# Reshaping a nanobody against a transcriptional repressor

The target was a transcriptional repressor from Acidaminococcaceae, possibly just one domain of the full protein.

Target sequence: MLTKEQLADFLHKNGYKATPQRLAVYECLAQTQEHPTAEMLYERLLPSYPSMSFSTVYKTMDMLHRLNLVKRINAGEESFRYDADTGAHEHICCTKCGRVEDLRLDLALVRKEAGSKSQYDVQSQELYLYGVCPACKMKK

Starting nanobody: EVQLVESGGGLVQAGGSLRLSCAASGSIPSLNVMGWYRQAPGKQRVVVASISSGGGTFYSNSVKGRFTISRDNAKNTVYLQMNSLKPEDTAVYYCWLYQPGGSEYWGQGTQVTVSS

The site on the target combined aromatic residues (Y42, F54, Y58, F80, Y82) with charged ones, including E39, E43, K59, D62 and the loop pair E77 and E78. Numbering runs sequentially along each chain and follows no antibody scheme. Every structure and outcome here was computed, and none was confirmed by experiment.

Each step introduced mutations into the working design, meaning the best nanobody so far, and was judged against it.

## Step 1: S50→L

S50→L in CDR2 weakened predicted binding. The serine had rested against target F54, and with leucine the nanobody could not be placed reliably. The larger side chain may have lacked room.

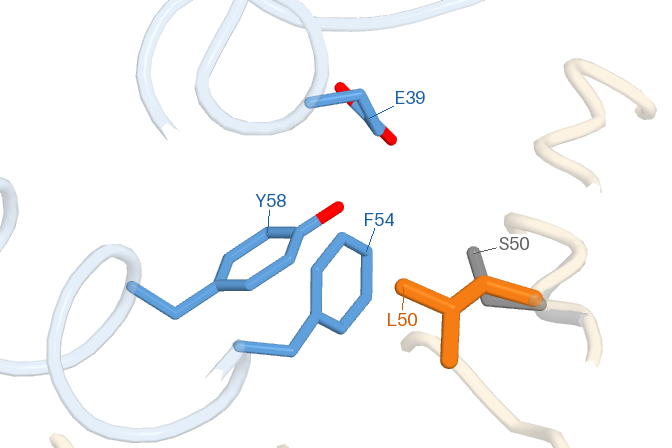
S50→L overlaid on the earlier pose near target E39, F54 and Y58, with the old side chain gray, the new one orange and target residues blue. These views use one predicted model apiece and draw its polar contacts as dashes; the discussion ignores those that don't recur across predictions.

## Step 2: G55→N

With G55→N in CDR2, the modelled interface was about as good as before. Neither residue made steady contact with the target, which probably explains the indifference. Glycine stayed.

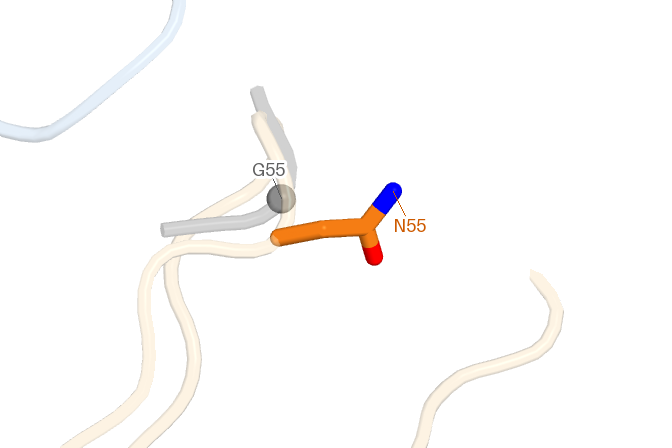
G55→N, with no target residue near enough to draw.

## Step 3: S50→N

S50→N brought a predicted loss. Where serine had met target F54, asparagine left the complex without a dependable arrangement. Since asparagine is also polar, size seems a likelier problem than polarity.

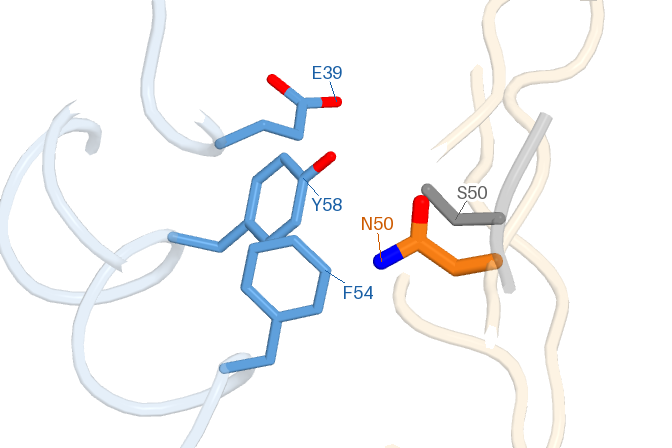
S50→N beside target E39, F54 and Y58.

## Step 4: G55→R

Predicted binding was essentially unchanged by G55→R. Unlike glycine, arginine reached target E77, but it only grazed it, apparently too lightly to benefit from the opposite charge. It was not kept.

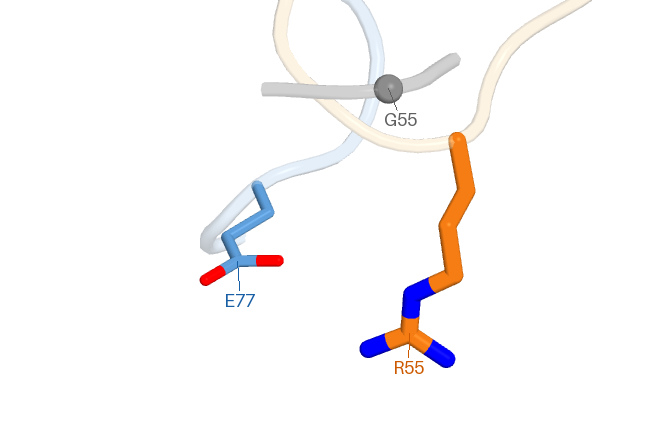
G55→R near target E77.

## Step 5: S50→T, S52→T, Y59→R

The CDR2 mutations S50→T, S52→T and Y59→R together left predicted binding about level, and none was carried forward. T50 preserved the contact with target F54, and T52 turned light touches on target E77 and E78 into a hydrogen bond to the E78 backbone. However, R59 gave up a faint contact with target E43, and binder Y37 came away from target F54. These effects may have cancelled.

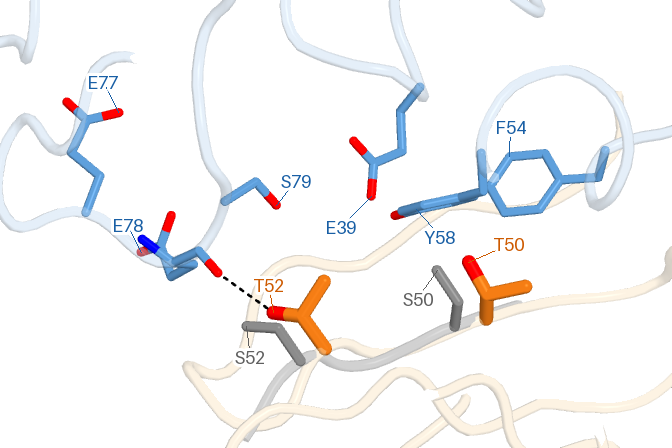
S52→T and S50→T with target E39, F54, Y58, E77, E78 and S79.

## Step 6: S50→L, Y98→L, P100→V

When S50→L was combined with Y98→L and P100→V in CDR3, the modelled interface deteriorated and its geometry became uncertain. Binder Y98 had lain against target Y58 and formed a hydrogen bond to D62 that leucine cannot make. Binder P100 had merely brushed target D62 and R72. S50→L had been unfavorable alone, so the other mutations cannot be judged here.

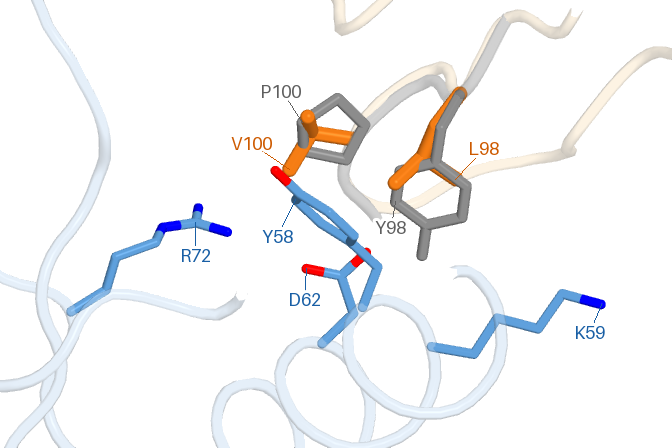
Y98→L and P100→V overlaid on the earlier pose, with target Y58, K59, D62 and R72.

## Step 7: F58→L

F58→L in CDR2 made predicted binding weaker, and no convincing complex emerged. The phenylalanine ring had spanned target E39, Y42, E43 and F54. Leucine is hydrophobic too, but probably lacked the broad, flat face needed to cover that patch.

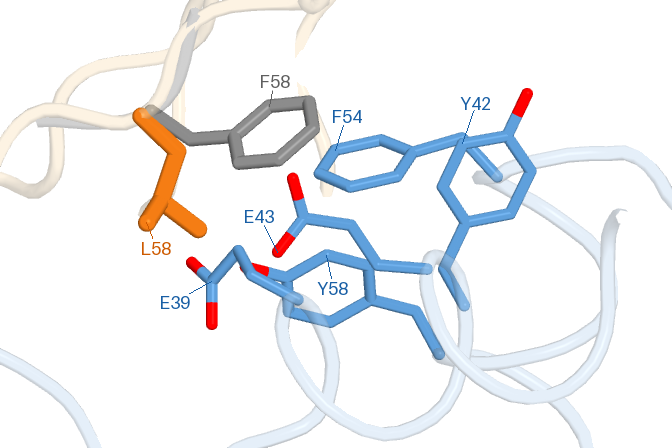
F58→L overlaid on the earlier pose, with target E39, Y42, E43, F54 and Y58.

## Step 8: V33→F, G56→N, F58→H, Y98→F

V33→F, G56→N, F58→H and Y98→F jointly produced a predicted loss, with no trustworthy placement. Binder V33 had sat against target Y58, and binder G56 had skimmed target E78. Crowding at position 33, a smaller and more polar ring at 58, or removal of the Y98 hydroxyl near target D62 could each have contributed.

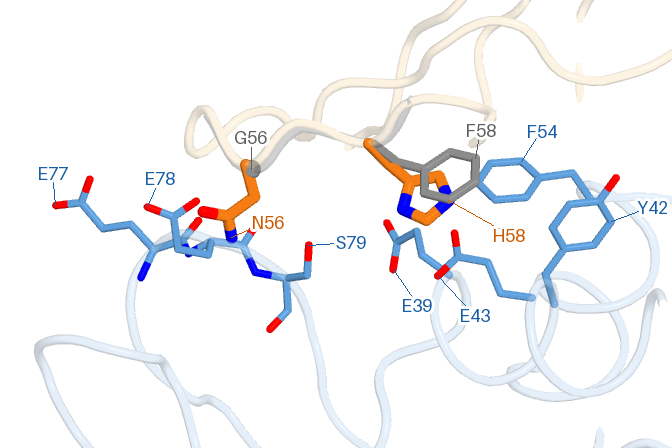
F58→H and G56→N overlaid on the earlier pose, with target E39, Y42, E43, F54, E77 and E78.

## Step 9: S50→F

After S50→F, predicted binding was weaker. Serine's contact with target F54 gave way to an uncertain complex, as with leucine and asparagine. The pattern suggests a tight space, where only the modestly larger threonine had been accommodated.

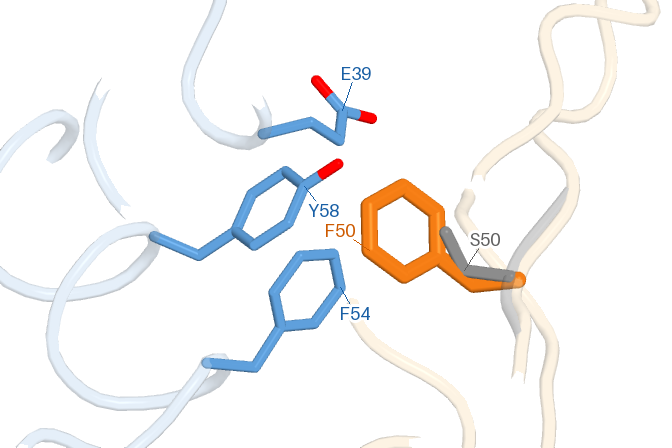
S50→F overlaid on the earlier pose, with target E39, F54 and Y58.

## Step 10: W96→K

W96→K in CDR3 caused the modelled interface to deteriorate. Tryptophan had covered target F54, S55 and Y58, whereas the lysine variant found no reliable position. A flexible, charged chain was probably a poor substitute among aromatic rings. The starting nanobody remained the working design.

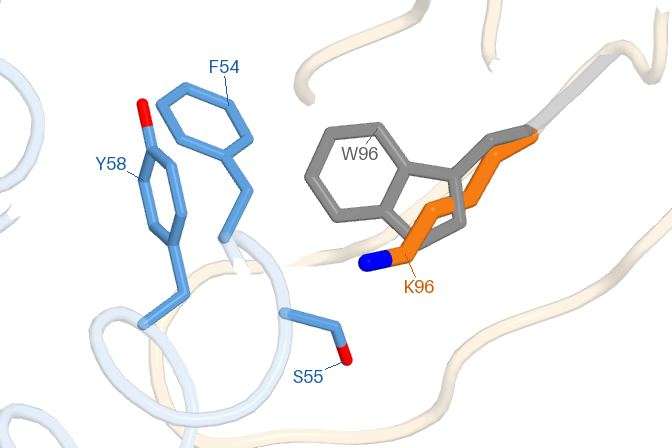
W96→K overlaid on the earlier pose, with target F54, S55 and Y58.

## Step 11: P100→R

P100→R strengthened predicted binding and entered the working design. Proline had hardly reached target D62 and R72. Arginine formed a salt bridge with target D62, lay against Y58 and F80, and hydrogen-bonded to Y82. Elsewhere, binder S53 and the backbone of G54 gained hydrogen bonds to target E78.

Arginine's long chain ends in a flat, positive group that suits both acids and aromatic rings. Those contacts apparently outweighed the nearby like charge of target R72.

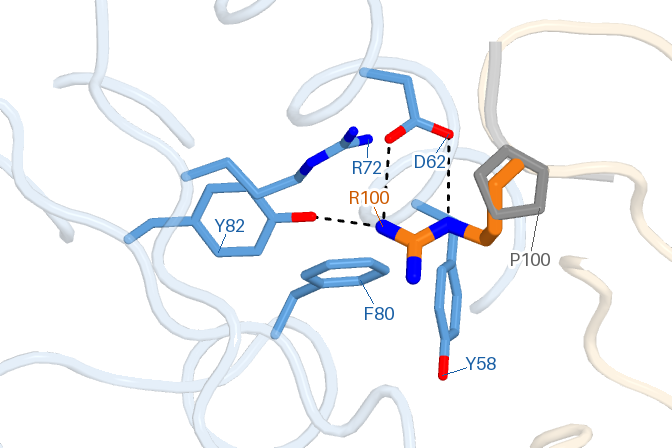
P100→R among target Y58, D62, R72, F80 and Y82.

## Step 12: G56→N, F58→W, Q99→N

With G56→N, F58→W and Q99→N, the modelled interface improved, and all three were kept. W58 retained the contacts with target E39, Y42, E43 and F54 and added a hydrogen bond to E43, which phenylalanine's ring cannot offer. N56 traded a glancing contact with target E77 for one with E39, while binder position 99 still had no steady partner.

Binder Q44 also gained a hydrogen bond to the backbone of target P50, and binder W96 lost contact with target Y58. The new tryptophan is a plausible contributor, but it was never tested alone.

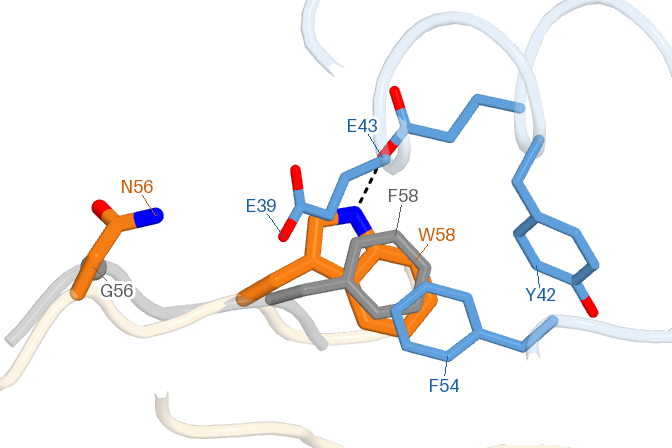
F58→W and G56→N with target E39, Y42, E43 and F54.

## Step 13: S30→G, N32→Y, S52→N, E104→D

S30→G, N32→Y, S52→N and E104→D gave a predicted gain and joined the working design. Where S52 had just brushed target E78, N52 hydrogen-bonded to the backbone of both E77 and E78. The shorter D104 preserved glutamate's hydrogen bond to target S55 and salt bridge with K59. In CDR1, G30 came into slight contact with target E78, and position 32 remained without a steady contact.

The amide of N52 offers the clearest explanation, although the gain belongs to the whole set.

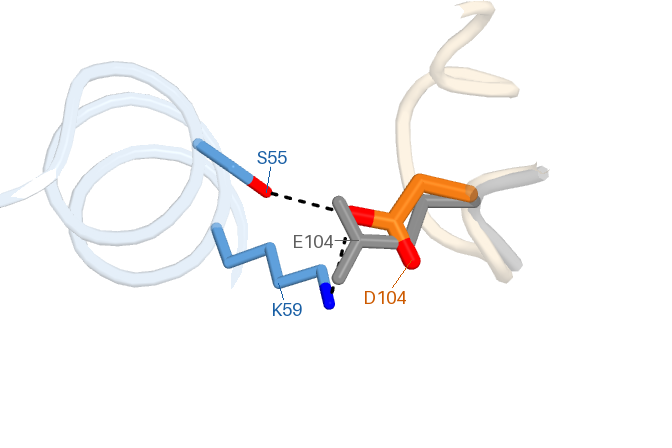
E104→D beside target S55 and K59.

## Step 14: Y98→K

Y98→K led to a large predicted loss. Tyrosine had pressed against target Y58, K59 and D62 and hydrogen-bonded to D62, but the variant could not be positioned with confidence. Although lysine might seem a good partner for that acid, it removed the ring and probably put positive charge close to target K59.

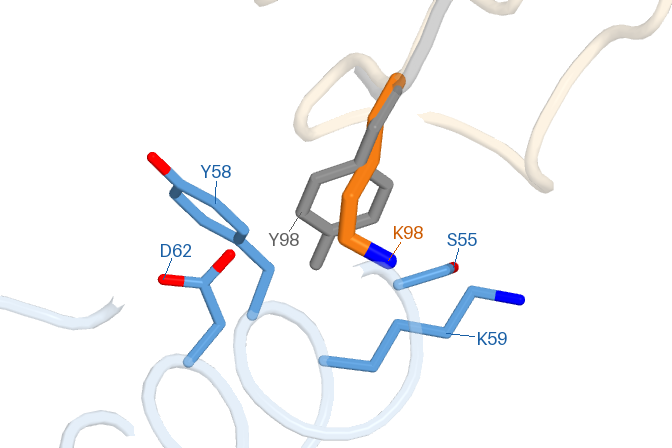
Y98→K overlaid on the earlier pose, with target S55, Y58, K59 and D62.

## Step 15: Y98→N

With Y98→N, predicted binding was far weaker and the complex poorly defined. Asparagine can form hydrogen bonds, but was probably too short to reach target D62 while covering Y58 and K59. Because it is neutral, the result suggests that losing tyrosine mattered in the previous step too, beyond any charge repulsion.

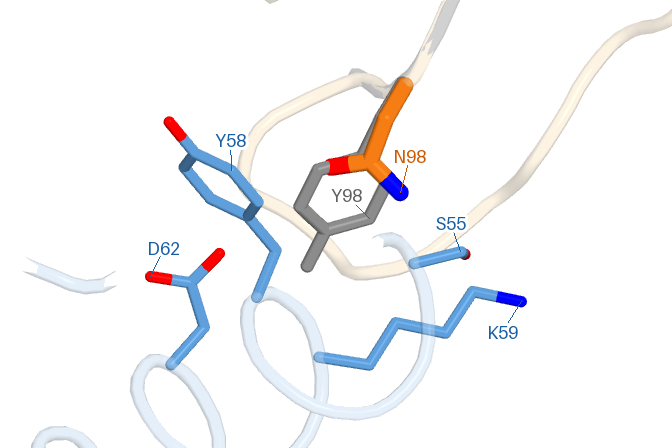
Y98→N overlaid on the earlier pose, with target S55, Y58, K59 and D62.

## Step 16: N52→H, W96→H, R100→Y

Under N52→H, W96→H and R100→Y, the modelled interface deteriorated sharply, leaving no dependable arrangement. The replaced residues had respectively bonded to the backbone of target E77 and E78, covered target F54 and S55, and paired with target D62. Tyrosine cannot form that salt bridge, but the three effects cannot be separated.

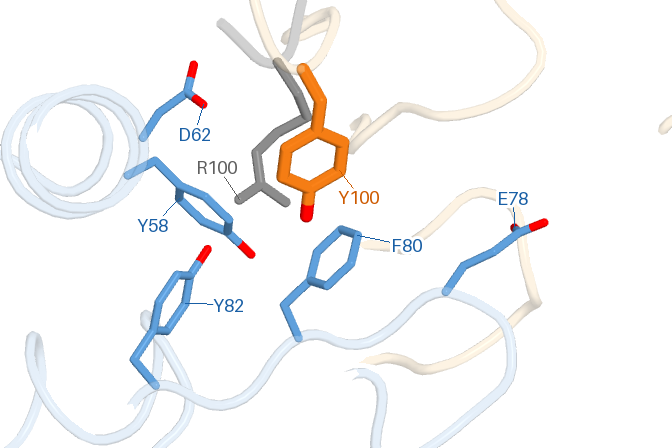
R100→Y with target Y58, D62, E78, F80 and Y82.

## Step 17: G30→H, S53→R, R100→S, D104→A

G30→H, S53→R, R100→S and D104→A made predicted binding much weaker, and the nanobody's placement became unreliable. Binder G30 had grazed target E78, and binder S53 had hydrogen-bonded to it. Removing the charged partners of both target D62 and K59 is a likely cause, though no variant isolated it.

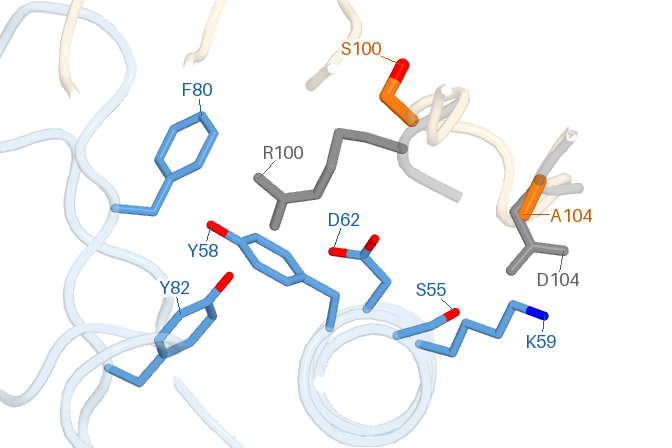
R100→S and D104→A overlaid on the earlier pose, with target S55, Y58, K59, D62, F80 and Y82.

## The final design

The best design came from step 13 and carried S30→G, N32→Y, S52→N, G56→N, F58→W, Q99→N, P100→R and E104→D. Its predicted binding was far stronger than that of the starting nanobody, and its interface was modelled with confidence.

Final sequence: EVQLVESGGGLVQAGGSLRLSCAASGSIPGLYVMGWYRQAPGKQRVVVASINSGGNTWYSNSVKGRFTISRDNAKNTVYLQMNSLKPEDTAVYYCWLYNRGGSDYWGQGTQVTVSS

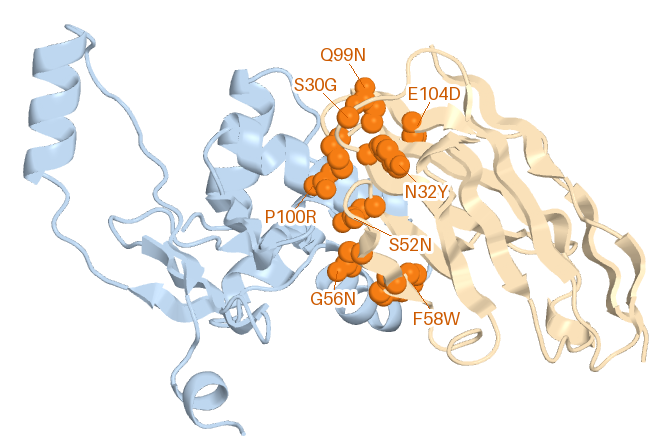
The final complex, with the target pale blue, the binder pale orange and side chains that differ from the start as orange spheres.

## What this target wants from a binder

The predictions favor aromatic side chains against the target's helices. Binder W58 covered target E39, Y42, E43 and F54, binder W96 met target F54 and S55, and binder Y98 lay against target Y58 and K59 while bonding to D62. Binder L31, V33 and V47 added hydrophobic contacts, though none was mutated alone.

Around these, the predictions favor matched polar partners. Arginine at binder position 100, facing target D62 and its aromatic neighbors, has the most direct support. An acid at 104 facing target K59, and hydrogen-bonding groups at 52 to 54 facing the target's E77–E78 loop, are suggested by the contacts and by combined mutations.

The predictions argue against anything larger than serine or threonine at binder position 50, against giving up the rings at 58, 96 or 98, and against changes that remove the salt bridges. The mutations tried at binder position 55 made little predicted difference.